The target is a DUF3299 domain-containing protein from Sphingobacteriaceae.

Target sequence: MGILICSITAKSQAQHNPNDKVSSFNWDIIDMVMFKKVNDTTVIPVYSESVQRFENRHFQLTGYMIPMKAGMKQTKFMISTLPINQCYFCGKNGNPIMVIVNAKSPVTFTFKTVTVDGILKLDNGNAFYLPPVYLNDAKLIEQ

Starting nanobody, numbered sequentially along the chain: DVQLQASGGGSVQAGGSLRLSCVASQNVSTFLSTGWYRQVPGSQRERVALIIDDDTNYAGSVEGRFTISRDNAKNSIYLQMNNLKPEDSAVYYCRAYLDSYYWGQGTQVTVSS

Predicted complex (target, then binder):
Amino acid sequence: MGILICSITAKSQAQHNPNDKVSSFNWDIIDMVMFKKVNDTTVIPVYSESVQRFENRHFQLTGYMIPMKAGMKQTKFMISTLPINQCYFCGKNGNPIMVIVNAKSPVTFTFKTVTVDGILKLDNGNAFYLPPVYLNDAKLIEQ
Amino acid sequence: DVQLQASGGGSVQAGGSLRLSCVASQNVSTFLSTGWYRQVPGSQRERVALIIDDDTNYAGSVEGRFTISRDNAKNSIYLQMNNLKPEDSAVYYCRAYLDSYYWGQGTQVTVSS
């Protein structure tokens, strides 16, 4: 539930495009992650065997960069099934799935999709504020 | 090429049940993922239920009410929908992944108050 609050929700009708959502088998794996609500500020991820078998392996995702810091060069960012300019909270394109990427080298921000390959890590802590799934030591794959 | 044929939609009153069926042209045991999605006009198809291997996951809004299953002998994927609510009204699609995504044609589910 690592929700980035941003101003792109201001014009929801003009910013929604149902065709922008990315799908892949690896995103299906990420979508198998379950969550158990403990209280109003604590949500714990629950990982089935179908997800756990991919932990510590190379894992490739194609999606949209969601910056976590200002600037064009990003070494830690989220990758998402929906672009940053969609309304994440108005429900018209659904809630995006997000994964935190720790890149080996800085990645230049782009509004286009990117493909990253990293080591899948499944965090067991509180997932209320940030997604619990990471791609560590990640590299951008040229497409 | 995989073909999927969804059926079982219809109109029911709230609290009712429906069972959706999806027949595949190939052996469903070979699919890497299978699922049911639903779509309200103007929105993306959203996940309702997903199977990978023997694990299942459900959208929070349907958990406890819907059950996805496979019958390999009949090359079929099912969605049992119980305690239906008006919010469940949508076009329902089955989907399978093998070497790419394959979608069934939609089947309309309408739940009246």

All structures and binding effects described here are computed predictions, not measurements.

## Variant 1: N57Y

N57Y, in the binder's CDR2, is predicted to be very harmful. The asparagine hydrogen-bonds to the backbone of target D31, M32 and V33 and packs against M32. With tyrosine, the complex cannot be modelled reliably. The ring is probably too large to sit so close to the target's main chain.

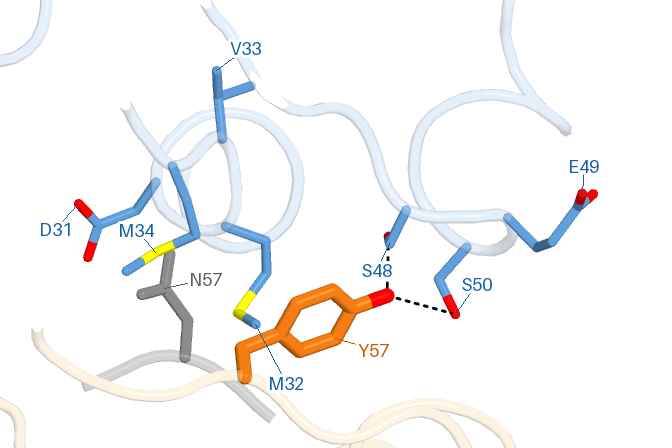
N57Y near target D31, M32 and V33, with the old side chain gray, the new one orange and target residues blue. In every panel, a dashed line is a polar contact in that particular model; the description keeps to bonds found in a majority of the models.

## Variant 2: Y97M

With Y97M in CDR3, computed binding goes down sharply. The tyrosine rests against target F25, whereas the methionine variant has no dependable binding geometry. A flexible chain may be a poor replacement for a flat ring beside this aromatic residue.

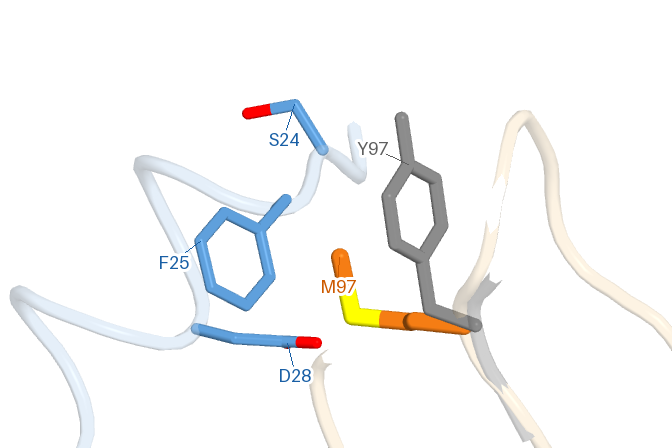
Y97M overlaid on the earlier pose, near target S24, F25 and D28.

## Variant 3: D55R

Predicted binding is greatly reduced by D55R in CDR2. The aspartate packs against and hydrogen-bonds to target S48 and S50, including the S50 backbone. Arginine leaves the binder's placement uncertain, plausibly because a long, positive side chain cannot reproduce the bonds of a short acceptor.

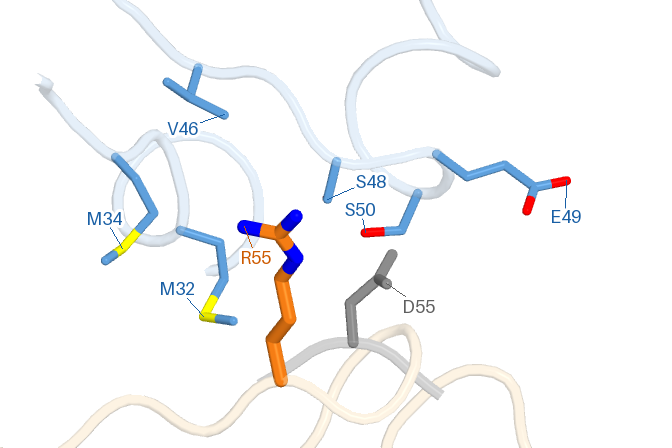
D55R beside target S48, E49 and S50.

## Variant 4: V28T

V28T in CDR1 is predicted to be harmless, with no clear gain. Neither side chain makes a lasting contact with the target, which likely explains why the added hydroxyl matters little. The starting sequence remains the best design so far.

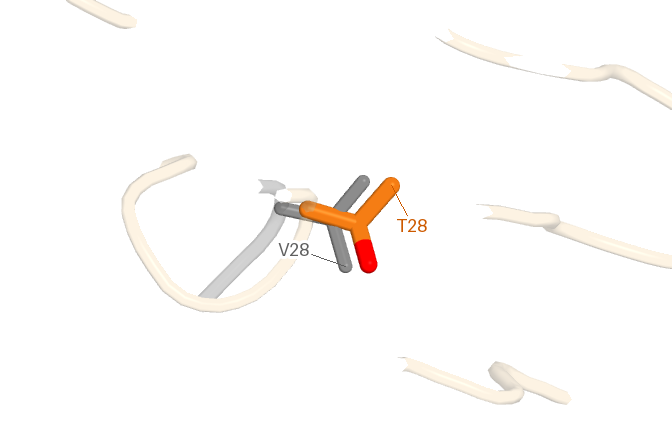
V28T, with no target residue close enough to show.

## Variant 5: R95Y

R95Y in CDR3 is predicted to be highly damaging. The arginine forms a salt bridge with target D28, which neutral tyrosine cannot supply. No reliable complex emerges, suggesting that this charge pair helps anchor the binder.

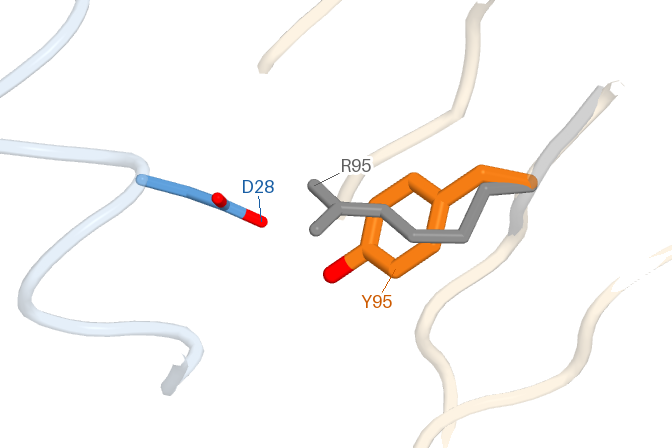
R95Y overlaid on the earlier pose, near target D28.

## Variant 6: R95Q

Computed binding also goes down steeply with R95Q, and the binding mode is again uncertain. Glutamine can donate hydrogen bonds but is shorter than arginine and uncharged. Polarity alone appears insufficient to replace the salt bridge to target D28.

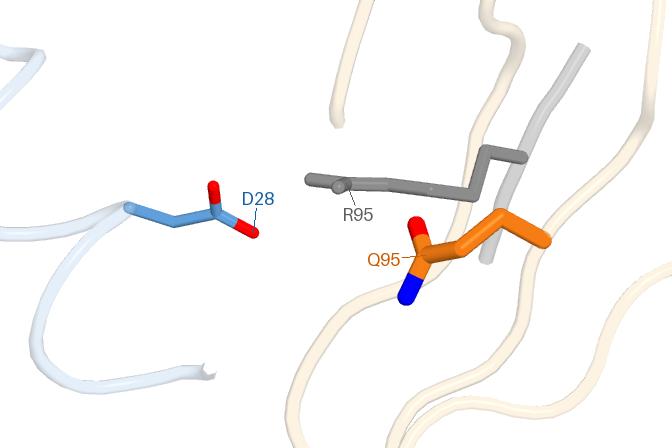
R95Q near target D28.

## Variant 7: I52V

With I52V in CDR2, predicted binding is improved. Isoleucine packs against target D28, I29, M32 and S50. Valine keeps M32 and S50, gives up D28 and I29, and reaches F25, while binder N57 gains a contact with target M34. Removing one methyl group may let the loop settle more closely while staying hydrophobic. This variant becomes the best design so far.

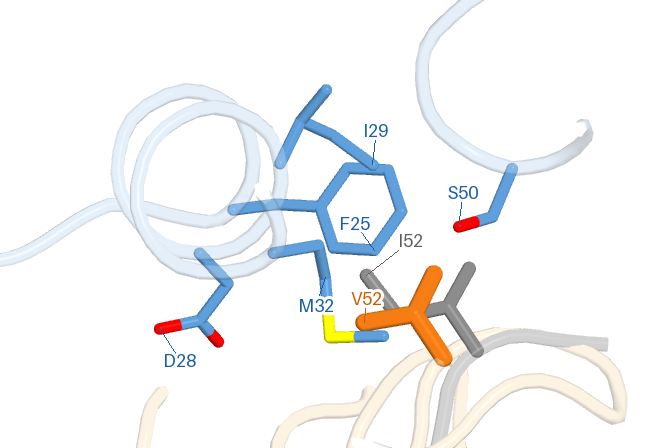
I52V among target F25, D28, I29, M32 and S50.

## Variant 8: N57Y

On the I52V background, N57Y is again predicted to be very harmful. Asparagine here bonds to the backbone of target D31, M32 and V33 and lies against M32 and M34, while tyrosine yields no trustworthy pose. The smaller residue at binder position 52 apparently makes no room for the ring.

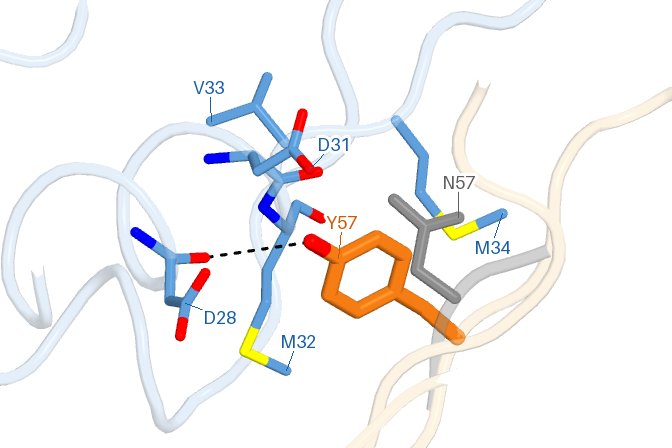
N57Y on the I52V background, near target D31, M32, V33 and M34.

## Variant 9: N57W

N57W is predicted to be severely damaging. Tryptophan replaces the asparagine's compact, backbone-bonding amide with a double ring, and the complex becomes poorly defined. Bulk again seems to outweigh any benefit of hydrophobic contact with target M32 and M34.

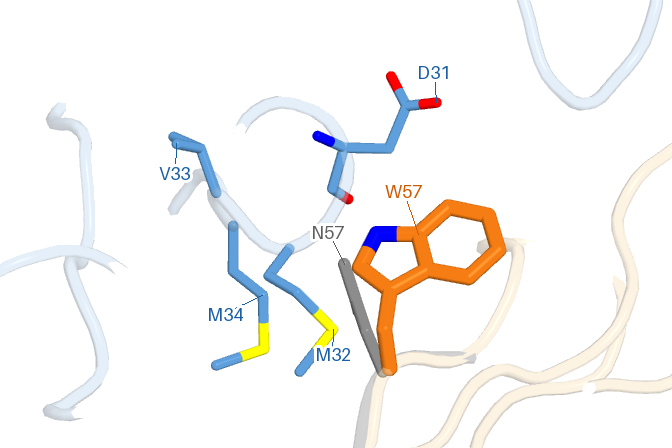
N57W near target D31, M32, V33 and M34.

## Variant 10: L32V

Predicted binding is strongly reduced by L32V in CDR1. Leucine packs against target F25, and with valine no settled pose is found. The shorter side chain may fail to reach the ring, although its branching near the backbone could also disturb the loop.

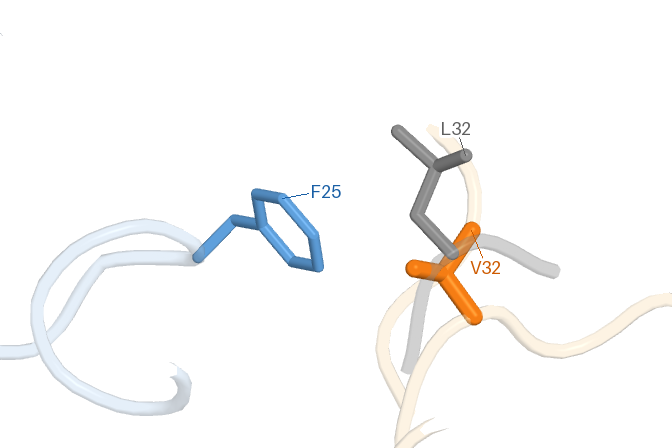
L32V beside target F25.

## Variant 11: L50Y

For L50Y in CDR2, computed binding goes down by a wide margin. Leucine sits against target D28 and M32, whereas the tyrosine variant cannot be placed with confidence. A rigid ring with a polar tip probably fits this spot less well than a branched aliphatic group.

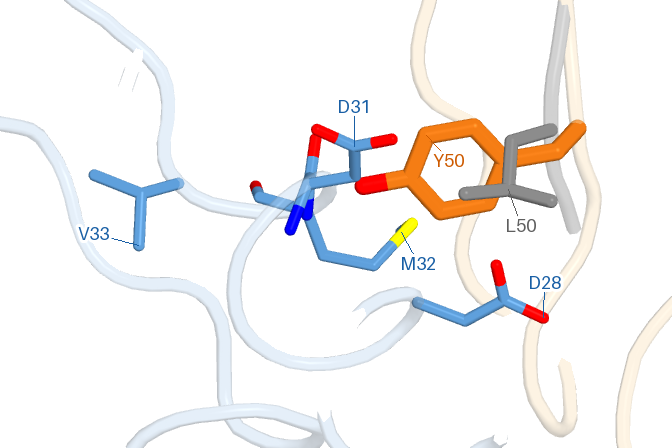
L50Y overlaid on the earlier pose, near target D28, D31 and M32.

## Variant 12: Y101R

Y101R in CDR3 is predicted to be harmful. Tyrosine packs against target S23, S24 and D28 and hydrogen-bonds to D28 and the S24 backbone. Arginine retains only the S23 packing and forms no salt bridge with D28. Binder R95 gains a hydrogen bond to target S23, but binder N57 loses target M34. The added charge does not seem to make up for the ring's broad contact.

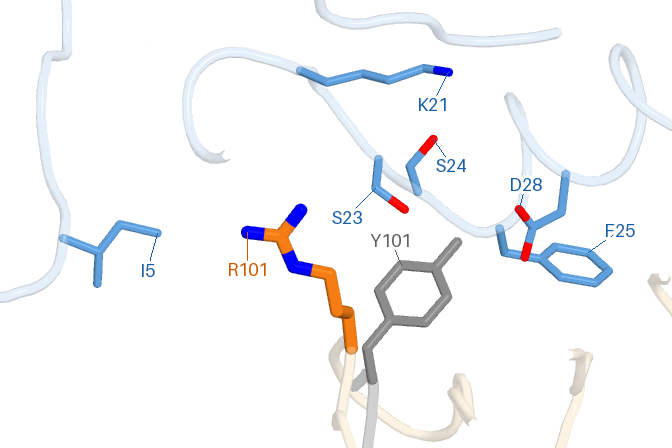
Y101R near target S23, S24, F25 and D28.

## Variant 13: Y101H

Predicted binding is greatly reduced with Y101H, and the binder has no reliable placement. Histidine is aromatic, but smaller and more polar than tyrosine, so it may cover target S23, S24 and D28 poorly.

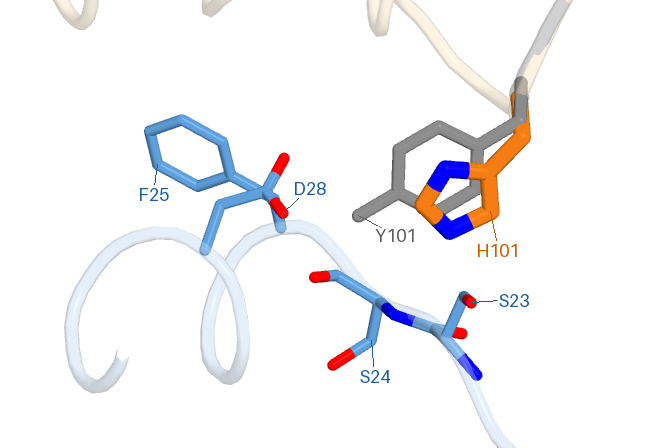
Y101H overlaid on the earlier pose, near target S23, S24, F25 and D28.

## Variant 14: Y101F

Y101F is predicted to be advantageous. Phenylalanine preserves the packing on target S23, S24 and D28 but loses the hydrogen bonds to S24 and D28, and binder V52 loses its contact with target F25. The six-membered ring therefore appears to matter more than the hydroxyl. The contacts do not explain the gain, though burying one less polar group may help. I52V+Y101F is now the best design so far.

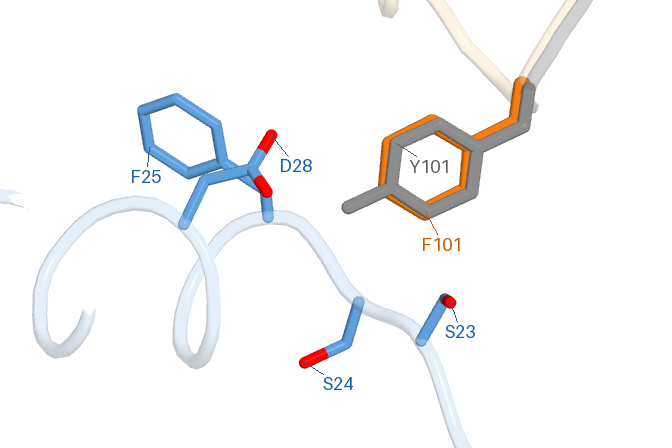
Y101F against target S23, S24, F25 and D28.

## Variant 15: L50H

L50H in CDR2 is predicted to be very damaging. Histidine keeps the leucine's contacts with target D28 and M32 and adds D31, while binder D53 stops packing against target S50. Touching more residues need not mean a better fit. As with tyrosine, a ring with polar atoms may suit the surface of M32 poorly.

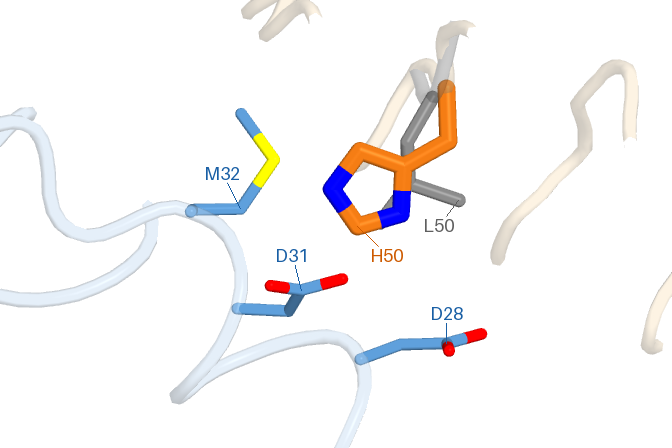
L50H beside target D28, D31 and M32.

## Variant 16: N57S

Computed binding goes up with N57S in CDR2. In the best design so far, asparagine hydrogen-bonds to the backbone of target D31 and V33. Serine bonds to that of D31 and M32 instead and keeps the packing on M32 and M34, while binder V52 regains target F25. A small hydroxyl-bearing side chain likely allows a closer approach, consistent with the predicted cost of large rings here. The substitution is carried forward with I52V and Y101F.

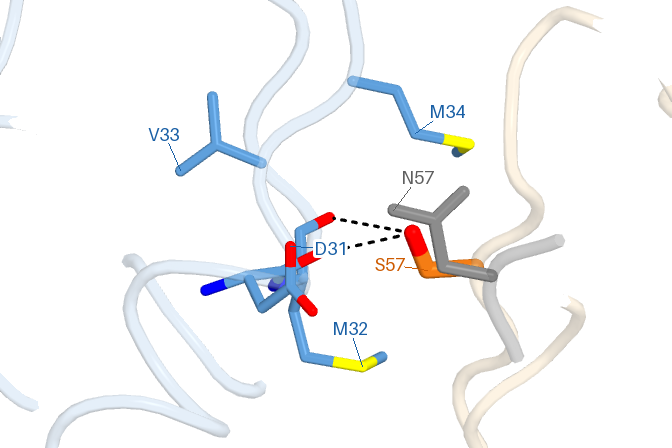
N57S against target D31, M32, V33 and M34.

## Variant 17: R95N

R95N in CDR3 is predicted to be highly harmful. Short, neutral asparagine cannot form the salt bridge to target D28, and the modelled complex is unreliable. Together with tyrosine and glutamine, this points to a need for arginine's charge, probably along with its reach.

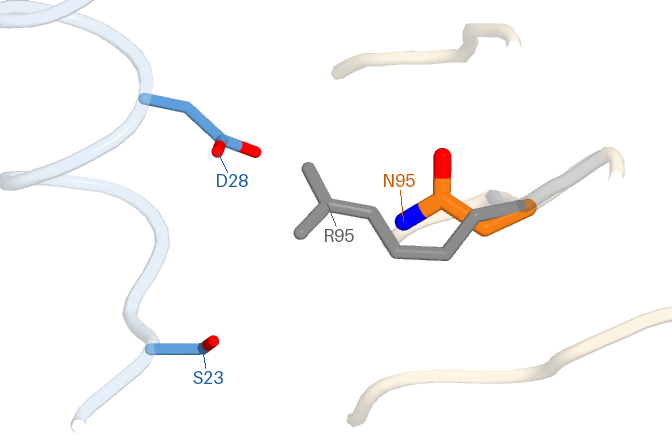
R95N overlaid on the earlier pose, near target S23 and D28.

## Variant 18: Y58W

With Y58W in CDR2, predicted binding is essentially unchanged. Both rings only graze target M34, so the larger one seems to have little to gain. Binder S33 and S43 lose their packing on target D28 and K92, respectively, and binder R45 loses a backbone hydrogen bond to target K21, with little apparent cost. The substitution is not kept.

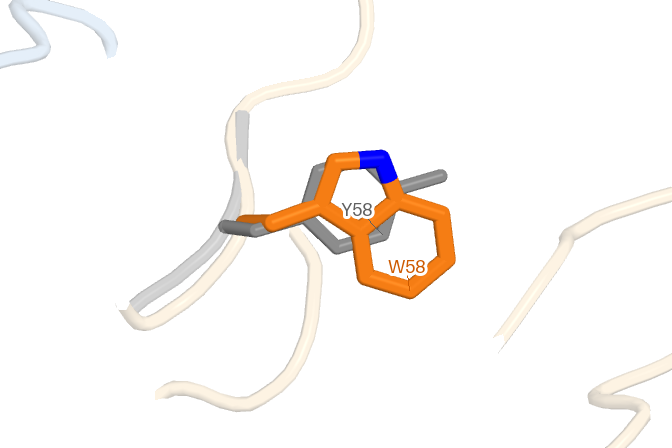
Y58W, with no target residue close enough to show.

## The resulting design

The best design overall is I52V+N57S+Y101F. It has a confidently modelled interface and far better predicted binding than the starting nanobody.

Final sequence: DVQLQASGGGSVQAGGSLRLSCVASQNVSTFLSTGWYRQVPGSQRERVALIVDDDTSYAGSVEGRFTISRDNAKNSIYLQMNNLKPEDSAVYYCRAYLDSFYWGQGTQVTVSS

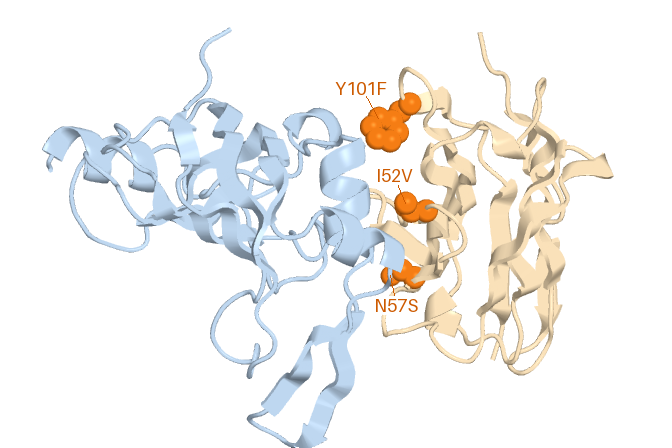
The whole final complex, with the target pale blue, the binder pale orange and the substituted side chains as orange spheres.

## What the predictions favor

The modelled interface centers on the target's helical residues F25, D28, D31 and M32. The predictions favor leucine at binder position 32 and tyrosine at 97 against F25, and arginine at 95 to pair with D28. Binder position 101 does best with a nonpolar six-membered ring over target S23, S24 and D28.

In CDR2, the preference is for compact side chains: leucine at 50 and valine at 52 against target M32, aspartate at 55 to bond with target S48 and S50, and serine at 57 to bond with the target backbone at D31 and M32.

Other contacts were never tested by substitution. These include the salt bridges from binder R47 to target D31 and from binder D53 to target R53, the hydrogen bond from binder S33 to target D28, and those from framework S43 and Q44 to the target backbone at K92.

The predictions argue against rings at binder positions 50 and 57, arginine at 55, neutral residues at 95, valine at 32, methionine at 97, and arginine or histidine at 101. The substitutions tried at binder positions 28 and 58 make little difference. Each predicted gain comes from slightly trimming a side chain that already contacts the target while keeping its general chemistry.